# Side-chain substitutions in a minibinder against a conifer ADP-ribosyl cyclase

A tryptophan on a β-strand is the most distinctive residue of the site addressed here, on an ADP-ribosyl cyclase/cyclic ADP-ribose hydrolase from conifers. The sequence used may represent a single domain of the protein.

Target: MDGFNSYVPPTTKISFQSDKRFHVFLSFRGKELRETFVNHLYEALSAAGLRVFLDTKELKRGEFIDESLKAAIKSSAIRIPIFSKCYAESVWCLREATCMLEAPESSQRGEARGRLVVEVPADTRNSMGLIIPLFYDVEPTHVRFPQSDSSPYAHYFAKHYENGRFEREEIERWKQSLREISSKSGWSMELTGG

Starting 82-residue minibinder: MKILYQKIVKKINKALAEQDGLPVSVTFDKKTGKVKAKLKDKNGKTVEIEYKIKSKEKIYFILIVFIAAFAAHVVKLLKKKQ

The two are predicted to dock like this:
Amino acid sequence: MDGFNSYVPPTTKISFQSDKRFHVFLSFRGKELRETFVNHLYEALSAAGLRVFLDTKELKRGEFIDESLKAAIKSSAIRIPIFSKCYAESVWCLREATCMLEAPESSQRGEARGRLVVEVPADTRNSMGLIIPLFYDVEPTHVRFPQSDSSPYAHYFAKHYENGRFEREEIERWKQSLREISSKSGWSMELTGG
Amino acid sequence: MKILYQKIVKKINKALAEQDGLPVSVTFDKKTGKVKAKLKDKNGKTVEIEYKIKSKEKIYFILIVFIAAFAAHVVKLLKKKQ
């Protein structure tokens, strides 16, 4: 019995079905961010007893995410895209963010417009994937409007369009994914003072 | 770090003892030095928890501890609904 639990139910209750699955999926870009903020976040989440997926490949060779990675994202109870200034440089991250939105939803569509409402059907034991964006030294509007002049993502998207390796429809879907995710309640972190 | 984690976790648990609330957001306001966590209680009303960061050198670590405590609470709520 840990002292953290303020509720002590009758023991041996149903454990979370994803005990073998990850509780938290972290999506991020950049070796410096990984070695500082992300590693410390991973350690703190792990110390809290959470199973965390941390993709250790900051320099991803392929830009394709495979089915096992998609399954890890979709089965995670909490999905945290860590939006830094360089997040949108990574096609891998943009595809991960899009995958976060593709997970089955257990809530009604209308309730996603600036408020979080969770409805769990009686026979569903799957966790609803909760996307909690973390805005690391970027404004949510920079992520929501990634091609605006003030967004650090504008030149990355210009490059993605110019690259010729990606379908225009997929690039548009990446922008839509950023817009939808950045409209959710999330965690903001301002690192520089005025 | 462990001591700050325990203090923040206890504060979150106190605020939630009367509510079956869902987390909404955690923000840091650099002008006030406060971390604000918002939850919705069982009646759908927004409840705020505040913690003032007393050491500027540890802002990163305090925010990380807040995020981890919040995430652990979310996972606990999801298990409770099962």

All structures and outcomes described here, including any effect on binding, are computed predictions and not laboratory measurements.

At the start, the binder's first strand makes a backbone hydrogen bond to target Ser188, next to that tryptophan, Trp187. The binder's second helix lies against Trp187 and a helical stretch of the target that includes Phe37, His40, Leu41, Ala44 and Leu45. Each round applies substitutions to the current lead, the best binder so far, and is judged against it.

## Round 1: I67Q + K76R + L78Y

I67Q + K76R + L78Y underperforms the starting design in silico by a wide margin and is discarded. The variant cannot be placed reliably on the target. Beforehand, binder Ile67 rests against target Leu41 and Trp187, binder Leu78 grazes target Ala77, and binder Lys76 has no consistent partner. A polar glutamine in that hydrophobic contact is a plausible cause, but its effect is not isolated.

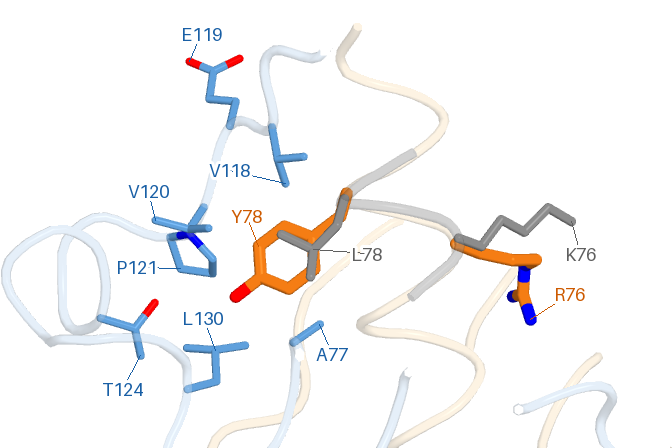
L78Y and K76R, with old side chains in gray, new ones in orange and target residues, including Ala77, Val118 and Leu130, in blue. In every panel, a dashed line is a polar contact in that particular model; the text counts only contacts that most of the models share.

## Round 2: Y60S

Y60S greatly outperforms the starting design in silico and becomes the current lead. Tyr60, on the binder's second helix, contacts target Phe37 and Met189; serine keeps only Phe37, and the pose shifts. A lost contact does not itself explain the gain, although removing the bulky ring may let the helix settle more favorably.

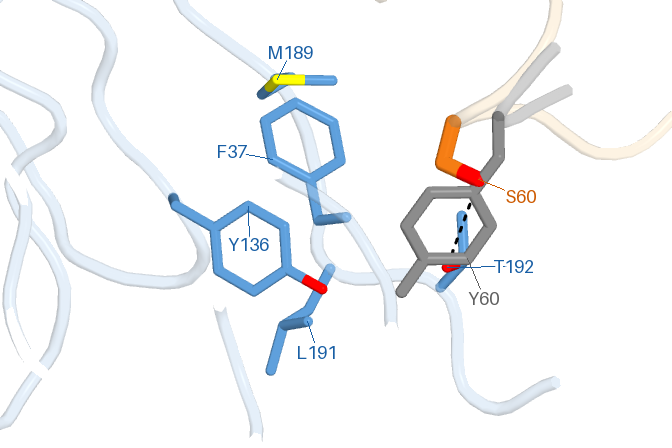
Y60S beside target Phe37, Tyr136 and Met189.

## Round 3: I64V

With I64V, the design underperforms the current lead in silico, so binder Ile64 stays. Both side chains reach target Phe37, His40 and Leu41, though the binder moves. Valine is one carbon smaller and probably fills this largely hydrophobic patch less completely.

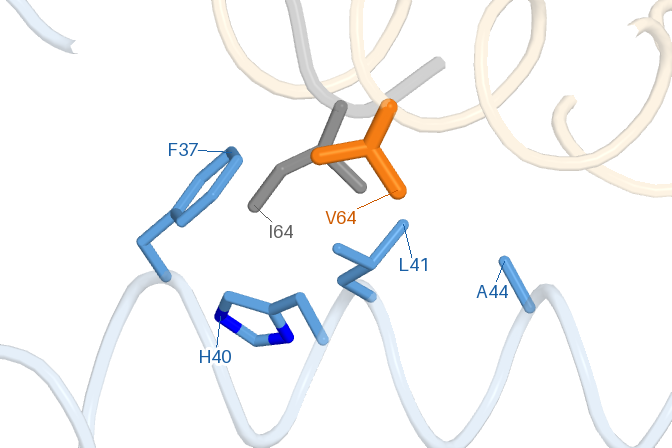
I64V with target Phe37, His40, Leu41 and Ala44.

## Round 4: Y5H + A71E

The pair Y5H + A71E underperforms heavily in silico and is dropped. Binder position 5 has no stable target contact before or after. Binder Ala71 lightly brushes a hydrophobic cluster of target Val24, Leu45, Leu50, Ile78 and Trp187, whereas the glutamate lies against target Ala44, Leu45 and Ala48 in a different pose. The cluster likely cannot accommodate a larger, charged side chain, though Y5H may also contribute.

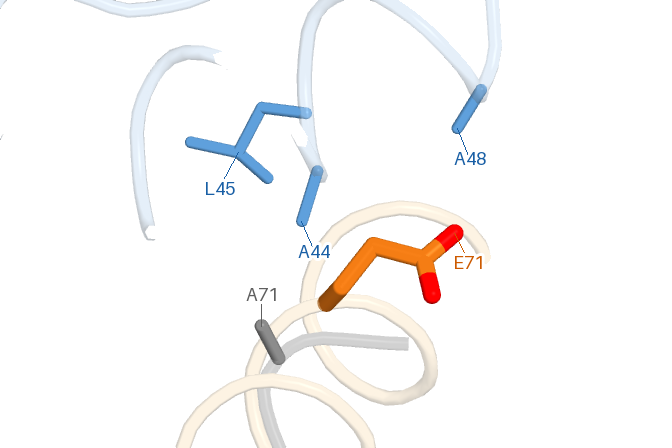
A71E near target Ala44, Leu45 and Ala48, with the old binder laid onto the new pose.

## Round 5: V75I

V75I outperforms the current lead in silico and is carried forward. Val75, late in the binder's second helix, touches target His23 and Leu50. Isoleucine keeps both and adds target Ile78, while a shift in pose brings binder Leu63 against target Leu191. The extra carbon appears to fill spare hydrophobic space.

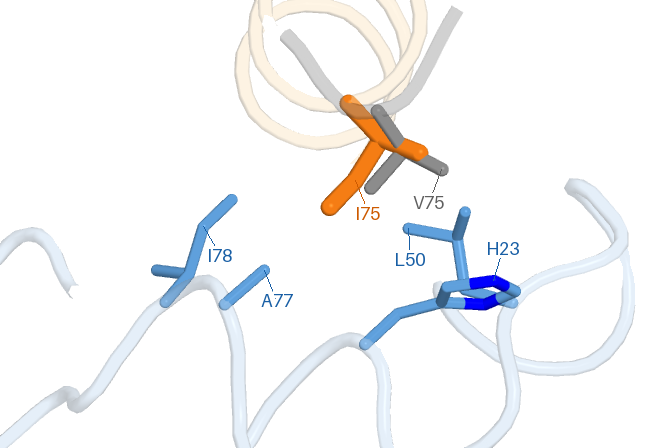
V75I among target His23, Leu50, Ala77 and Ile78.

## Round 6: Y5L + K30Q + A68G

Combining Y5L + K30Q + A68G gives a design that underperforms in silico and is not kept. In a binder loop, Gln30 trades the lysine's contact with target Gly194 for Leu191, Thr192 and Gly193, hydrogen bonding to the Thr192 backbone. However, binder position 5 loses target Ala48, and binder Gly68 loses target Ala44 and only skims Leu45. Lost packing and glycine's low helix propensity may outweigh the new hydrogen bonds.

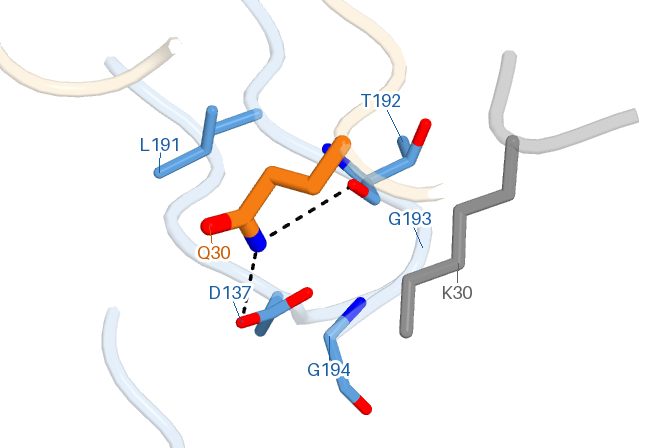
K30Q near target Leu191, Thr192, Gly193 and Gly194, with the old binder laid onto the new pose.

## Round 7: F70H

F70H strongly underperforms in silico, leaving the current lead unchanged. The histidine, on the binder's second helix, keeps phenylalanine's contact with target Trp187 and adds a hydrogen bond to it. The pose shifts, separating binder Leu63 from target Leu191 and binder Ile67 from target Met189. In this background, the new bond may not repay the lost packing and the cost of burying a more polar ring.

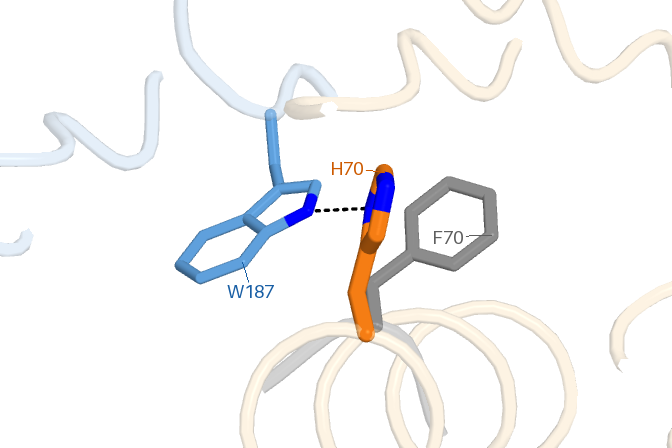
F70H next to target Trp187.

## Round 8: V26G + D29Y + F70H

V26G + D29Y + F70H outperforms the current lead in silico, and all three substitutions are adopted. On the binder's first strand, Gly26 keeps the backbone hydrogen bond to target Ser188 and adds one to Gly186. Binder Tyr29 reaches target Glu190, Gly193 and Gly194, where aspartate had no lasting contact. Binder His70 again hydrogen bonds to target Trp187 and now also meets Ile132.

Since F70H alone is strongly unfavorable, the gain depends on one or both strand changes. Removing the valine side chain may let the strands pair more closely, consistent with new target contacts from binder Ser25, Thr27 and Phe28.

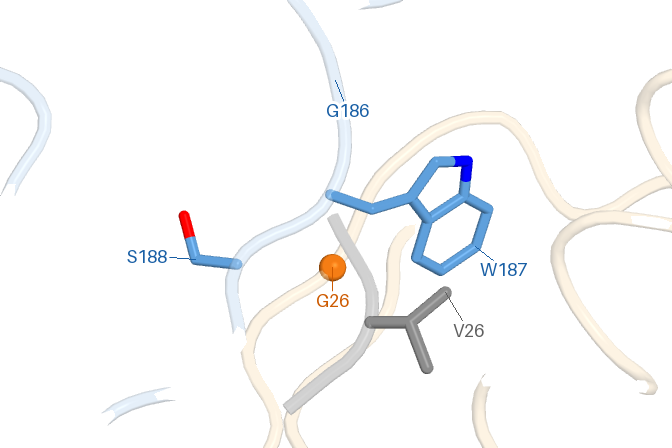
V26G alongside target Gly186, Trp187 and Ser188.

## Round 9: F28S + V74M

The F28S + V74M variant outperforms in silico and takes over as the current lead. Binder Ser28 gives up the phenyl ring's contact with target Trp187 but retains backbone hydrogen bonds to Ser188 and Glu190, and binder Ala37 now touches the tryptophan. Binder Met74 keeps target Leu130 and loses target Ile78. A smaller residue at binder position 28 may relieve crowding, but neither substitution is tested alone.

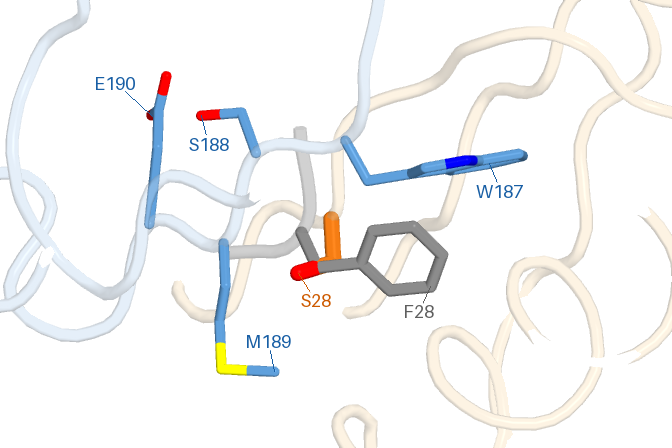
F28S opposite target Trp187, Ser188, Met189 and Glu190.

## Round 10: S28Y

S28Y underperforms in silico, and the serine is retained. Binder Tyr28 preserves the backbone bonds to target Ser188 and Glu190 and adds contact with Met189. These contacts do not account for the decline; a large ring may simply fit poorly beside the paired strands.

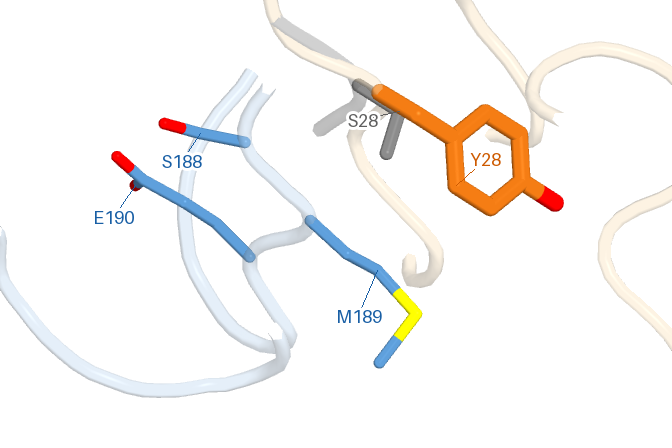
S28Y with target Ser188, Met189 and Glu190.

## Round 11: S28Y + F66L

S28Y + F66L underperforms the current lead in silico and is set aside. Binder Tyr28 keeps its backbone bonds and reaches target Met189 and Leu191, while binder Leu66 touches target Trp187 as phenylalanine did. In the shifted pose, binder Ala37 leaves the tryptophan and binder Ser60 leaves target Phe37. S28Y is already unfavorable alone, so the result shows only that F66L does not rescue it.

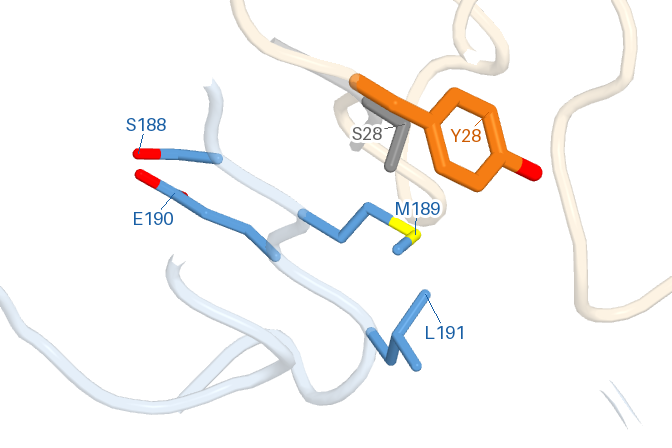
S28Y beside target Ser188, Met189, Glu190 and Leu191.

## Round 12: T27I + S60E + L63F

With T27I + S60E + L63F, the design underperforms severely in silico and is rejected. The helix gains contacts: binder Glu60 hydrogen bonds to target Tyr136, and binder Phe63 adds target Phe37, Leu134 and Ser188 to the leucine's Trp187 and Met189.

On the strand, binder Thr27 originally lies against target Ser188 and Glu190. Isoleucine instead meets target Trp187 and makes the backbone bonds to Gly186 and Ser188 that binder Gly26 makes in the current lead. This suggests a slip in strand register that the added helix contacts cannot offset.

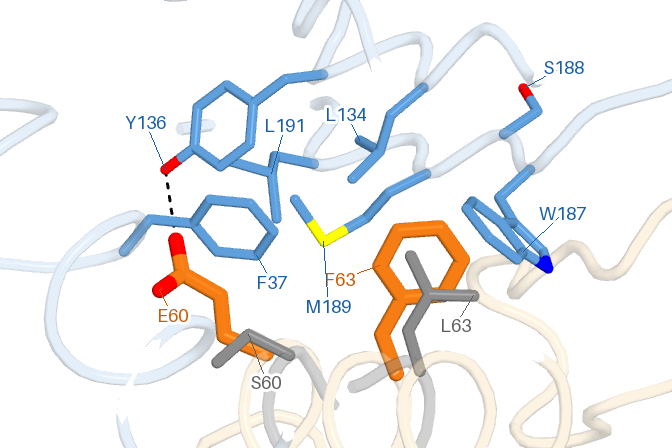
L63F and S60E among target Phe37, Leu134, Tyr136, Trp187 and Met189.

## Round 13: Y5K + I53P

Y5K + I53P roughly matches the current lead in silico and is not adopted. Tyr5, on the binder's first helix, grazes target Ala44, and lysine makes similarly faint contact with target His40. Binder position 53 lies in a loop and has no persistent target contact as either residue. Both positions appear peripheral in this pose.

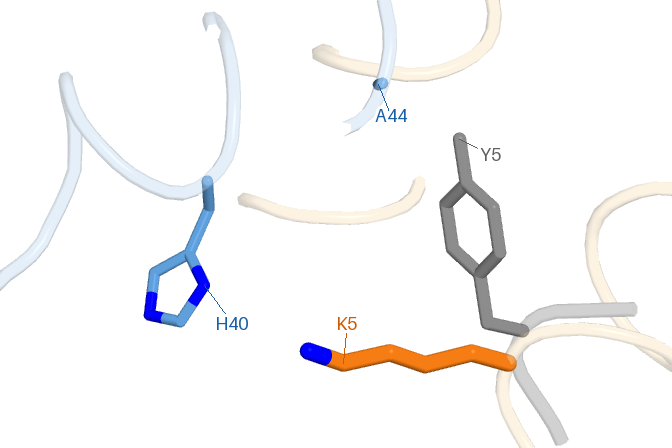
Y5K near target His40 and Ala44.

## Round 14: T27I

On its own, T27I underperforms in silico by a large margin, so binder Thr27 remains. Isoleucine again turns to target Trp187 and bonds to the Ser188 backbone. Binder Gly26 loses its bond to that serine, and binder Pro23 and Ser25 lose target Trp187 and Gly186, respectively. Threonine suits the polar surroundings of target Ser188 and Glu190, whereas a hydrophobic replacement may favor the tryptophan and pull the strand out of register.

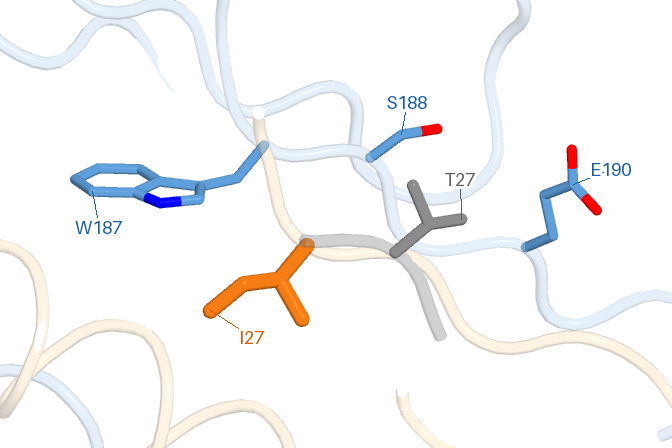
T27I with target Trp187, Ser188 and Glu190.

## Round 15: T27I + S60E

T27I + S60E greatly underperforms in silico and is discarded. Binder Glu60 keeps serine's contact with target Phe37, adds Met189 and hydrogen bonds to Tyr136. Binder Ile27, however, again displaces Gly26 as the partner of target Ser188. T27I is sufficient for a loss of this size, so the effect of S60E itself remains unresolved.

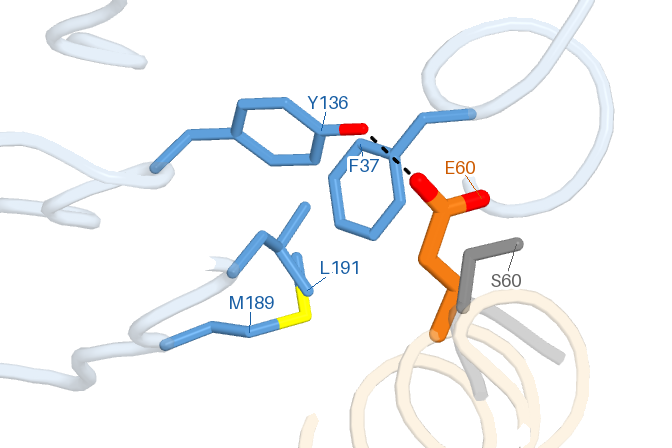
S60E beside target Phe37, Tyr136, Met189 and Leu191.

## Round 16: T27I + L63D + K81L

The combination T27I + L63D + K81L underperforms sharply in silico and is not retained. No dependable pose emerges. In the current lead, binder Leu63 sits against target Trp187 and Met189, while binder Lys81 has no regular partner. A charged aspartate on that hydrophobic surface plausibly compounds the effect of T27I.

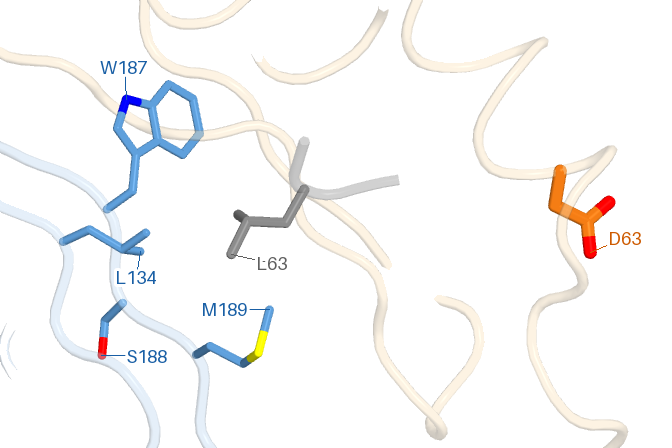
L63D near target Leu134, Trp187 and Met189, with the variant laid onto the earlier design's pose.

## Round 17: Y5K

Y5K alone strongly underperforms in silico, and binder Tyr5 is kept. The light touch on target Ala44 disappears and the pose shifts, costing binder Pro23, Ser25 and Gly26 contacts with target Trp187, Gly186 and Ser188, respectively. The effect is probably indirect, and the local contacts do not explain why the same lysine is tolerated alongside I53P.

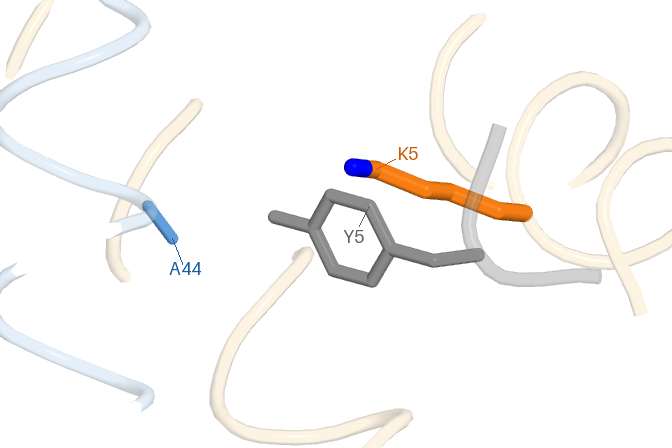
Y5K next to target Ala44.

## Round 18: G26V + S28Y + H70F

G26V + S28Y + H70F underperforms in silico, and the current lead stands. Binder Val26 touches target Trp187 but lacks the backbone bond to Gly186, and binder Tyr28 loses the backbone bonds to target Ser188 and Glu190. Binder Phe70 only brushes target Trp187, without histidine's hydrogen bond or its contact with Ile132. Looser strand pairing is a likely contributor, though the three effects cannot be separated.

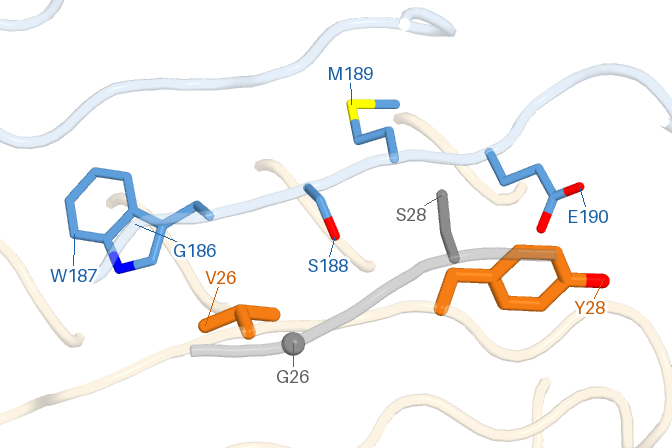
G26V and S28Y along target Gly186 through Glu190.

## The resulting design

The best design is the one from round 9, which far outperforms the start in silico. It carries V26G + F28S + D29Y + Y60S + F70H + V74M + V75I, and its interface is predicted with confidence.

Final sequence: MKILYQKIVKKINKALAEQDGLPVSGTSYKKTGKVKAKLKDKNGKTVEIEYKIKSKEKISFILIVFIAAHAAHMIKLLKKKQ

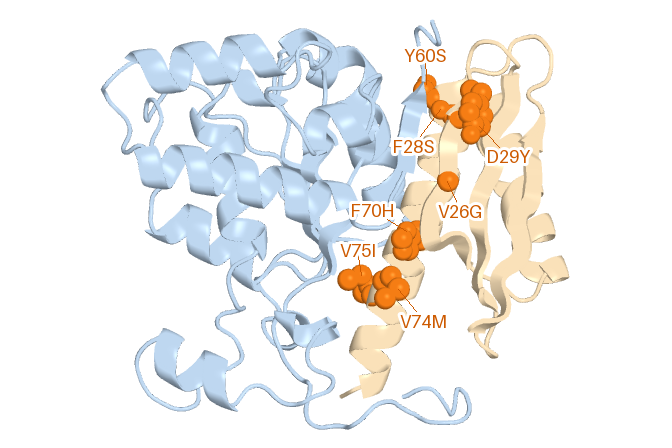
The whole final complex, with the target in pale blue, the binder in pale orange and side chains that differ from the start as orange spheres.

## What the target favors in a binder

The predictions favor a binder strand paired in register with target Gly186 to Glu190, through the backbones of binder positions 26, 28 and 30. The preferred strand has glycine at 26, a polar threonine at 27 and a small serine at 28, with Tyr29 resting against target Glu190.

They also favor enclosing target Trp187 with binder Pro23, Ala37, Leu63, Phe66 and Ile67, all nonpolar. Binder His70 adds a hydrogen bond there, but is favored only in the company of the strand changes. Elsewhere on the binder helix, serine is preferred to tyrosine at 60, and isoleucine to valine both at 64, facing target Phe37, His40 and Leu41, and at 75, facing target Phe16, His23, Leu50 and Ile78. Binder Met74 covers target Leu130.

The clearest changes to avoid in the binder are T27I, S28Y and, on its own, Y5K. Polar or charged residues at 63, 67 and 71, and glycine at 68, also appear unfavorable, although they are tested only in combinations. Added contacts and hydrogen bonds do not improve predicted binding in the variants where the strand slips out of register.